Substitutions in a minibinder against an Arcobacteraceae LRR protein

A tryptophan beside a glycine-rich loop marks the binding site on this target, the disease resistance R13L4/SHOC-2-like LRR domain-containing protein from Arcobacteraceae. The binder has 65 residues and meets the site with an N-terminal loop and two helices. All structures and binding effects described here are inferred by computation, not observed in experiments.

Target sequence, possibly a single domain: MEKEGEYQHKSIKHLMLTSFFNILEDEIKYVAEESNSTFIYKRWTERDYKSLNTRQLDFLKVLDLSFLNLNKIPQEIGCLENLEELNLAGNSLKELPEEIYNLKNLKVLILGDVISGGNNLTSLSRNIEKLTNLEVLKIVWNEDLKELPKEILKLPKLDLVLLSQRSILNNDVGQKLLMKCYIDIEDLYND

Starting binder: MAFFGGKEPEDPEDIAIVEQTYRDRERGIAVLADPESTPEERKAHKKHRKKSYRAYRAVRKRLDA

Structure prediction before any mutation:
């Protein structure tokens, strides 16, 4: 009986994941048609997430949702319990779904890089402390991000942080972060 | 109506800026994936990418407002 209830929850999670990728494919196709651009849809289909069966989704370690002109991420992302890398660079995200912080195995979080670009984030949630396996945080080219939450200092494995501007480090949290891990700066407006 | 997607540009000049950013991203991926790329070539592409991305960000800020 207890196993039967556990199995039903897992089946619901699998249905949610299948729905997630179907919705994303429809949205990305819509975006490509409105922009007269085949590049977005081609990049999505090349990633081939829709072809994955339920077991492959359960064991998915890398999810690349970069450069798809997304302004929201579905909460179902939190069902990818084995995910180690999540790339959301180059979208229009103003916030992240709370469920992203349930990804306990996440080692690499890319919210902005020089390849795909940044997002529209103005803050990072204090719940970043729940990502206890996080090693790499890339958050370049989020120009309106002015500070980092103090909870970033609680991340026991954090090794590398990529930021846009040195000024984000001009506070107590930033100075302590410099003592904790390697920090690299990629300023969009200064060379 | 897009549930997850952001607005797309309608102005031809904005469309061209967005398309250039797509092409520059693809070139950047190719440069970084090429084991024969030199540090100088990577630096030059990064500088070019930043310039085109600034124009793109201006377009995005208007569309996302």
């Amino acid at each position: 009986m207890e196993k039967e209830g556990e199995y039903q929850h897992k089946s619901i999670k699998h249905l949610m994941l299948t729905s997630f990728f179907n919705i994303l494919e429809d949205e990305i196709k819509y975006v490509a048609e409105e922009s007269n651009s085949t590049f977005i849809y081609k990049r999505w289909t090349e990633r081939d997430y829709k072809s994955l069966n339920t077991r492959q989704l359960d064991f998915l370690k890398v999810l690349d949702l970069s450069f798809l002109n997304l302004n929201k991420i579905p909460q179902e992302i939190g069902c990818l319990e084995n995910l180690e890398e999540l790339n959301l660079a180059g979208n229009s995200l103003k916030e992240l779904p709370e469920e992203i912080y349930n990804l306990k195995n996440l080692k690499v979080l890319i919210l902005g890089d020089v390849i795909s670009g940044g997002n529209n984030l103005t803050s990072l949630s204090r719940n970043i402390e729940k990502l206890t396996n996080l090693e790499v945080l890339k958050i370049v080219w989020n120009e309106d991000l002015k500070e980092l939450p103090k909870e970033i200092l609680k991340l026991p494995k954090l090794d590398l942080v990529l930021l846009s501007q040195r000024s984000i480090l001009n506070n107590d949290v930033g100075q302590k972060l410099l003592m904790k891990c390697y920090i690299d700066i990629e300023d969009l407006y200064n060379d | 109506m897009a549930f997850f997607g952001g607005k797309e540009p309608e102005d031809p000049e904005d469309i061209a800026i967005v398309e250039q950013t797509y092409r520059d991203r693809e070139r950047g991926i190719a440069v970084l994936a090429d084991p024969e790329s030199t540090p100088e070539e990577r630096k030059a592409h990064k500088k070019h990418r930043k310039k085109s991305y600034r124009a793109y960000r201006a377009v995005r800020k208007r569309l996302d407002a």

1. With A2G and R25P, the binder is predicted to bind less readily, and the starting design remains the running best. In helix 1, R25 hydrogen-bonds to target S66 and S116 and lies against F67 and I115, despite the nearby positive charges of target R43 and R47. Proline retains only the I115 contact and may also distort the helix. Binder position 2 is peripheral with either residue, so R25P is the likelier cause, although the N-terminal loop also shifts its contacts.

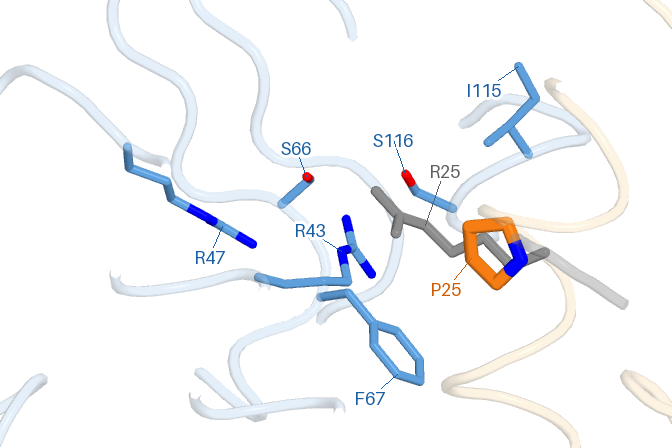
R25P, with the old side chain in gray, the new one in orange, and target R43, R47, S66, F67, I115 and S116 in blue. Here and below, any dashes link polar atoms that lie close in one sampled model; some don't hold up in repeat predictions, and the text doesn't count them.

2. The computed verdict on G6E with Y53S is reduced binding, and both are discarded. In the binder loop, G6 hydrogen-bonds through its backbone to target N69, whereas glutamate finds no lasting partner. In helix 2, Y53 rests on target G117, W141 and L188 and bonds to the G118 backbone, but the much shorter serine touches only W141. Either loss could account for the result.

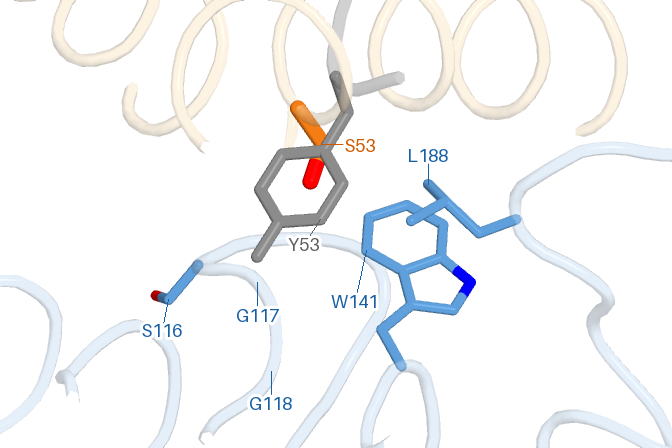
Y53S with target G117, G118, W141 and L188.

3. G6S, compared with the running best, is predicted to enhance affinity and is carried forward. Serine keeps part of the backbone hydrogen bonding to target N69. Nearby, binder F3 settles against target F20 and I23 and takes over from F4 in pairing with the target N71 backbone. Serine may favor a useful loop conformation, but similar F3 shifts accompany the earlier losses, so the contacts do not fully explain the gain.

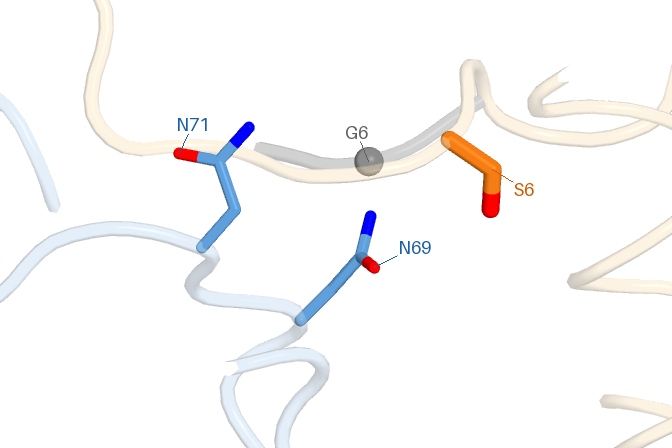
G6S with target N69 and N71.

4. The complex bearing R49V is predicted to be about as tight as the running best, and arginine stays. In helix 2, R49 hydrogen-bonds to the backbone of target V114 and I115 and touches W141. Valine instead makes a nonpolar contact with I115, which may offset the lost bonds.

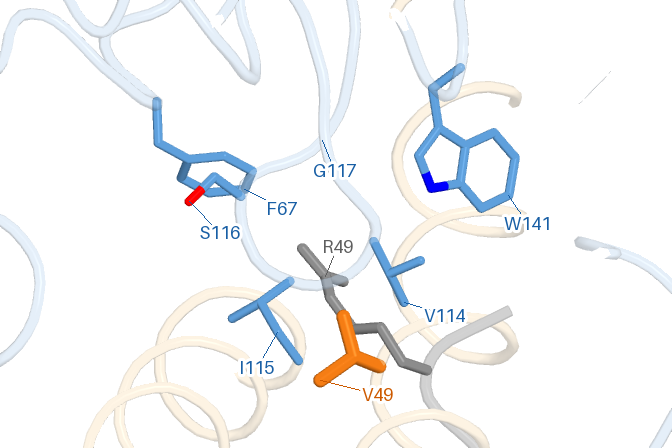
R49V with target V114, I115, S116 and W141.

5. With E8D and K46R, the binder underperforms the running best in predicted binding, and neither is kept. Loop residue E8 lies against target V31, which the shorter aspartate scarcely reaches. In helix 2, arginine preserves the salt bridge from position 46 to target E186 but loses lysine's close packing there. Binder E19 also loses a hydrogen bond to target S37. Substitutions that conserve charge can thus still disturb the fit, though their separate effects are unknown.

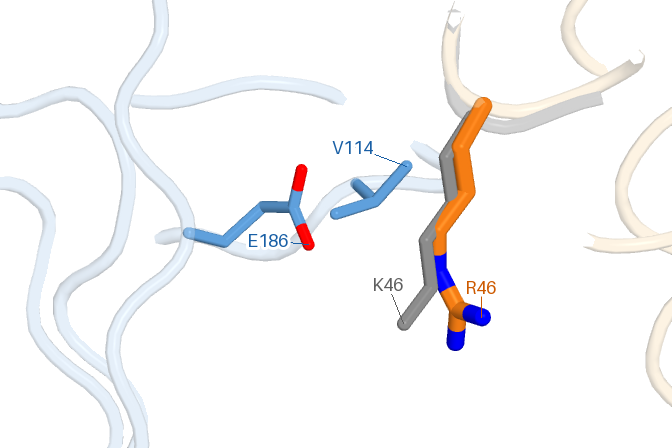
K46R with target V114 and E186.

6. For the E8Y and G28L variant, engagement with the target is expected to intensify, and both enter the running best. Tyrosine maintains the contact with target V31 using an aromatic ring. In helix 1, G28 only grazes target I115, while leucine covers V114 and I115. Binder E26 and I29 gain packing too. Burial of the target's hydrophobic loop residues is a plausible reason, but neither substitution can be credited alone.

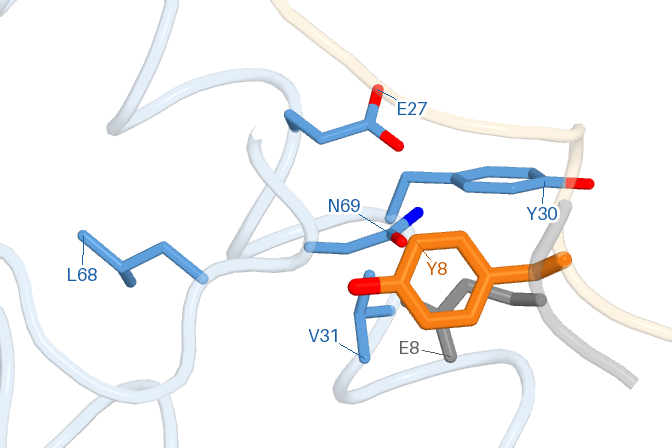
E8Y with target E27, Y30, V31 and N69.

7. With F4N and E26I, the binder is predicted to bind far less readily, and the pair is dropped. Loop residue F4 sits among target I23, L24, E27 and L70. Asparagine exchanges this largely hydrophobic seat for contacts with E27, N69 and the L68 backbone. In helix 1, E26 touches target F39 and forms a salt bridge with R43, and isoleucine does neither. The large decline may reflect both losses, which the new polar contacts apparently cannot make up for.

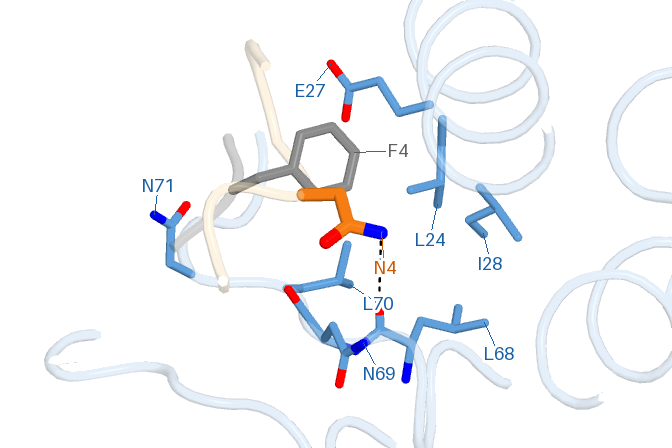
F4N with target L24, E27, L68, N69 and L70.

8. The computed verdict on Y8W is essentially unchanged binding, so tyrosine remains. Tryptophan keeps the contact with target V31 and extends to S35 and I40. The position appears to accept either aromatic ring, with no evident benefit from the extra surface.

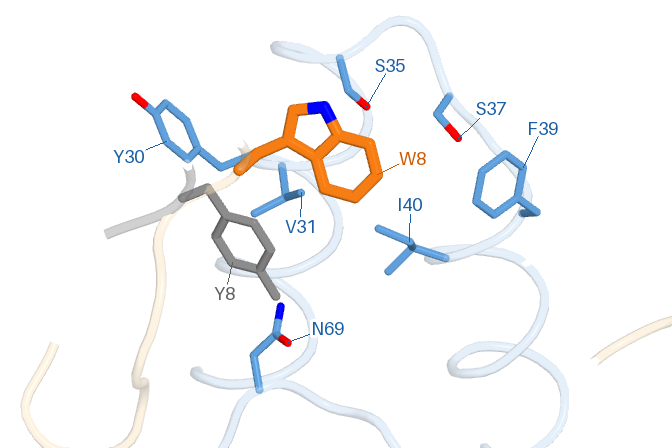
Y8W with target V31, S35 and I40.

9. R60Q is predicted to preserve the affinity of the running best and is not adopted. In helix 2, R60 hydrogen-bonds to target N69, whereas glutamine only brushes N69 and S92. That bond seems to contribute little, perhaps because water can replace it.

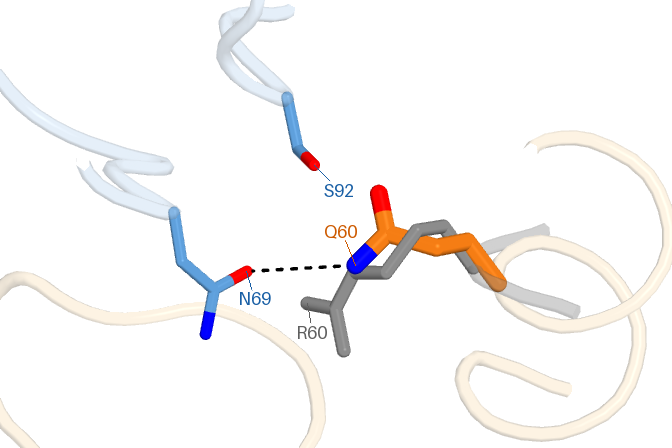
R60Q with target N69 and S92.

10. The complex bearing Y53H is modelled as looser than the running best, and tyrosine is retained. Histidine still lies against target G117 and W141 but lacks the hydrogen bond to the G118 backbone. This single substitution suggests that the reach of the tyrosine hydroxyl matters beyond ring packing, although contacts at binder F4 and E26 also change.

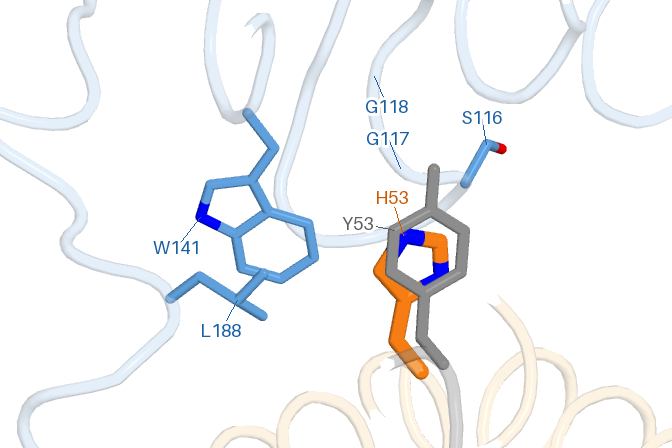
Y53H with target G117, G118 and W141.

11. With E26Q and R49K, the binder is expected to underperform the running best, and both are set aside. Neutral glutamine gives up the salt bridge to target R43 and the contact with F39. Lysine keeps the positive charge at position 49 but not arginine's hydrogen bonds to the backbone of target I115 and S116. Charge may matter at the first position and hydrogen-bond geometry at the second, but this round cannot separate them.

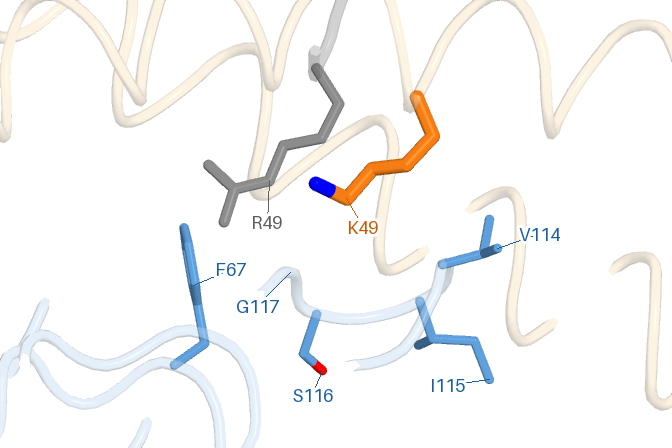
R49K with target V114, I115 and S116.

12. The R49G variant's engagement is predicted to fade, leaving the running best in place. Glycine loses the bonds to target I115 and S116 and offers nothing in exchange. Binder E26 also disengages from target R43, and binder L28 from target V114. The contrast with valine, tolerated in an earlier background, suggests that packing can stand in for these bonds while a bare backbone cannot.

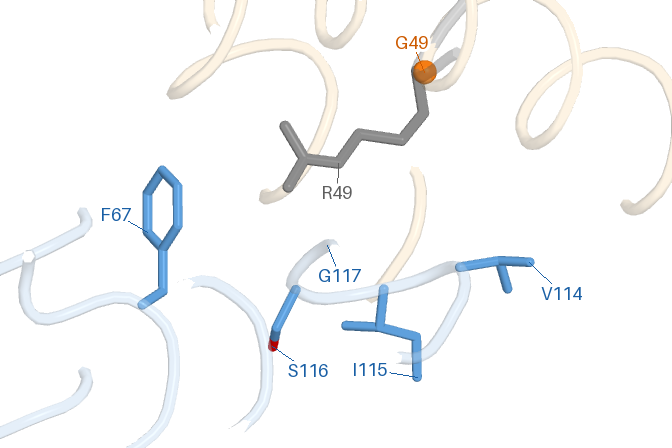
R49G with target V114, I115 and S116.

13. With Y8K and Y53Q, the binder is computed to bind much less readily, and neither is retained. Lysine leaves target V31 for Y30. Glutamine, like histidine before it, touches target G117 and W141 but misses the G118 backbone. Binder S6 and R54 also lose hydrogen bonds, to target N69 and L188 respectively. Replacing both rings with flexible polar chains may explain the size of the decline.

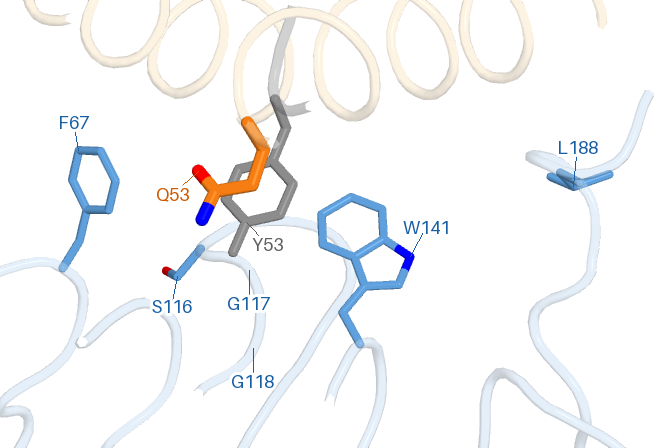
Y53Q with target G117, G118, W141 and L188.

14. The computed verdict on R49Q is reduced binding, so arginine again stays. Glutamine holds the hydrogen bond to the target I115 backbone but loses that to S116, while binder F4 takes over several contacts from F3. One reading is that glutamine supplies neither arginine's full bonding nor valine's compensating nonpolar contact.

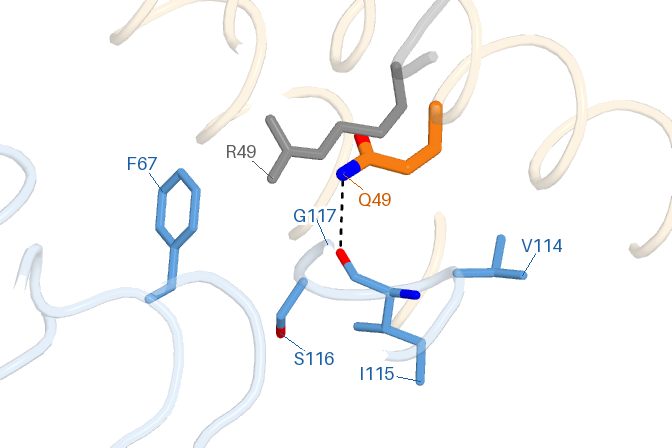
R49Q with target F67, V114, I115 and S116.

15. D64S, compared with the running best, is predicted to enhance affinity and is kept. Near the end of helix 2, D64 only skims target S92, and serine has no persistent partner. The only contact gained is distant, between binder F3 and target I23. Removing a negative charge near an acidic target might help, but the local contacts do not explain the improvement.

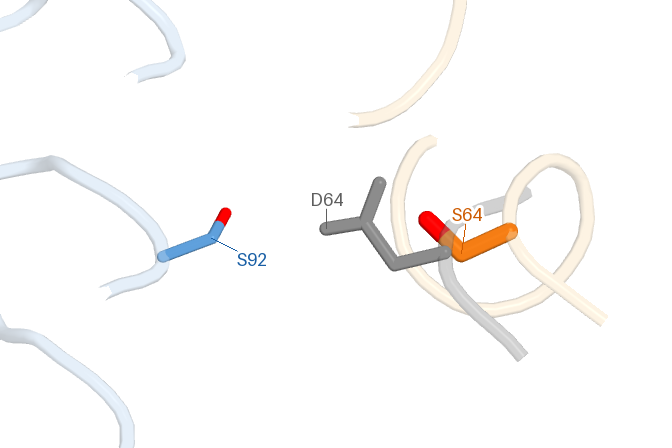
D64S with target S92.

The overall best design carries G6S, E8Y, G28L and D64S. It is predicted to bind far better than the starting design, and its interface is modelled with confidence.

Final binder: MAFFGSKYPEDPEDIAIVEQTYRDRERLIAVLADPESTPEERKAHKKHRKKSYRAYRAVRKRLSA

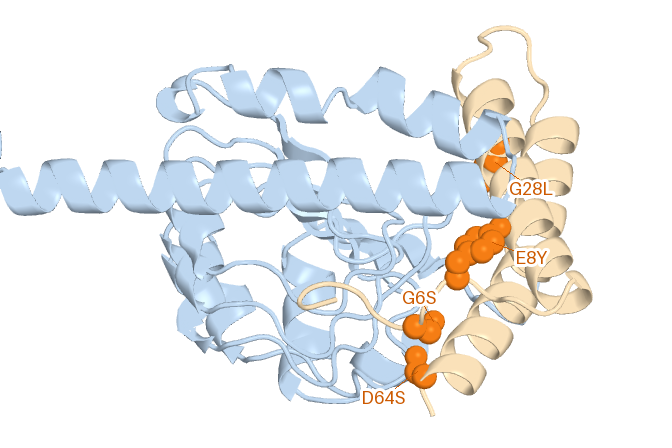
The final complex, with the target in pale blue, the binder in pale orange, and side chains that differ from the start as orange spheres.

In the binder's N-terminal loop, the predictions favor hydrophobic rings at positions 3 and 4 against target F20, I23 and L24, with backbone hydrogen bonds to N69 and N71. Serine is preferred to glycine at position 6, and tyrosine or tryptophan suits position 8 beside target V31. In helix 1, the favored design has R25 bonding to target S66 and S116, an acidic residue at 26 facing target R43, and aliphatic residues at 28, 29 and 32 around target I115. Much of this rests on paired substitutions or on modelled contacts alone.

In helix 2, the clearest predicted preferences are tyrosine at 53, which both touches target W141 and reaches the G118 backbone, and arginine at 49 for the backbone of target I115 and S116, with valine a possible alternative. Binder K46 and K50 complement target E186, and binder R57 complements target E143. Position 60 tolerates glutamine, and serine is favored over aspartate at 64. The predictions argue against histidine at 53 and glycine or glutamine at 49. With less certainty about individual causes, they also disfavor proline at 25, loss of the charge at 26, and nonaromatic polar residues at 4, 8 and 53.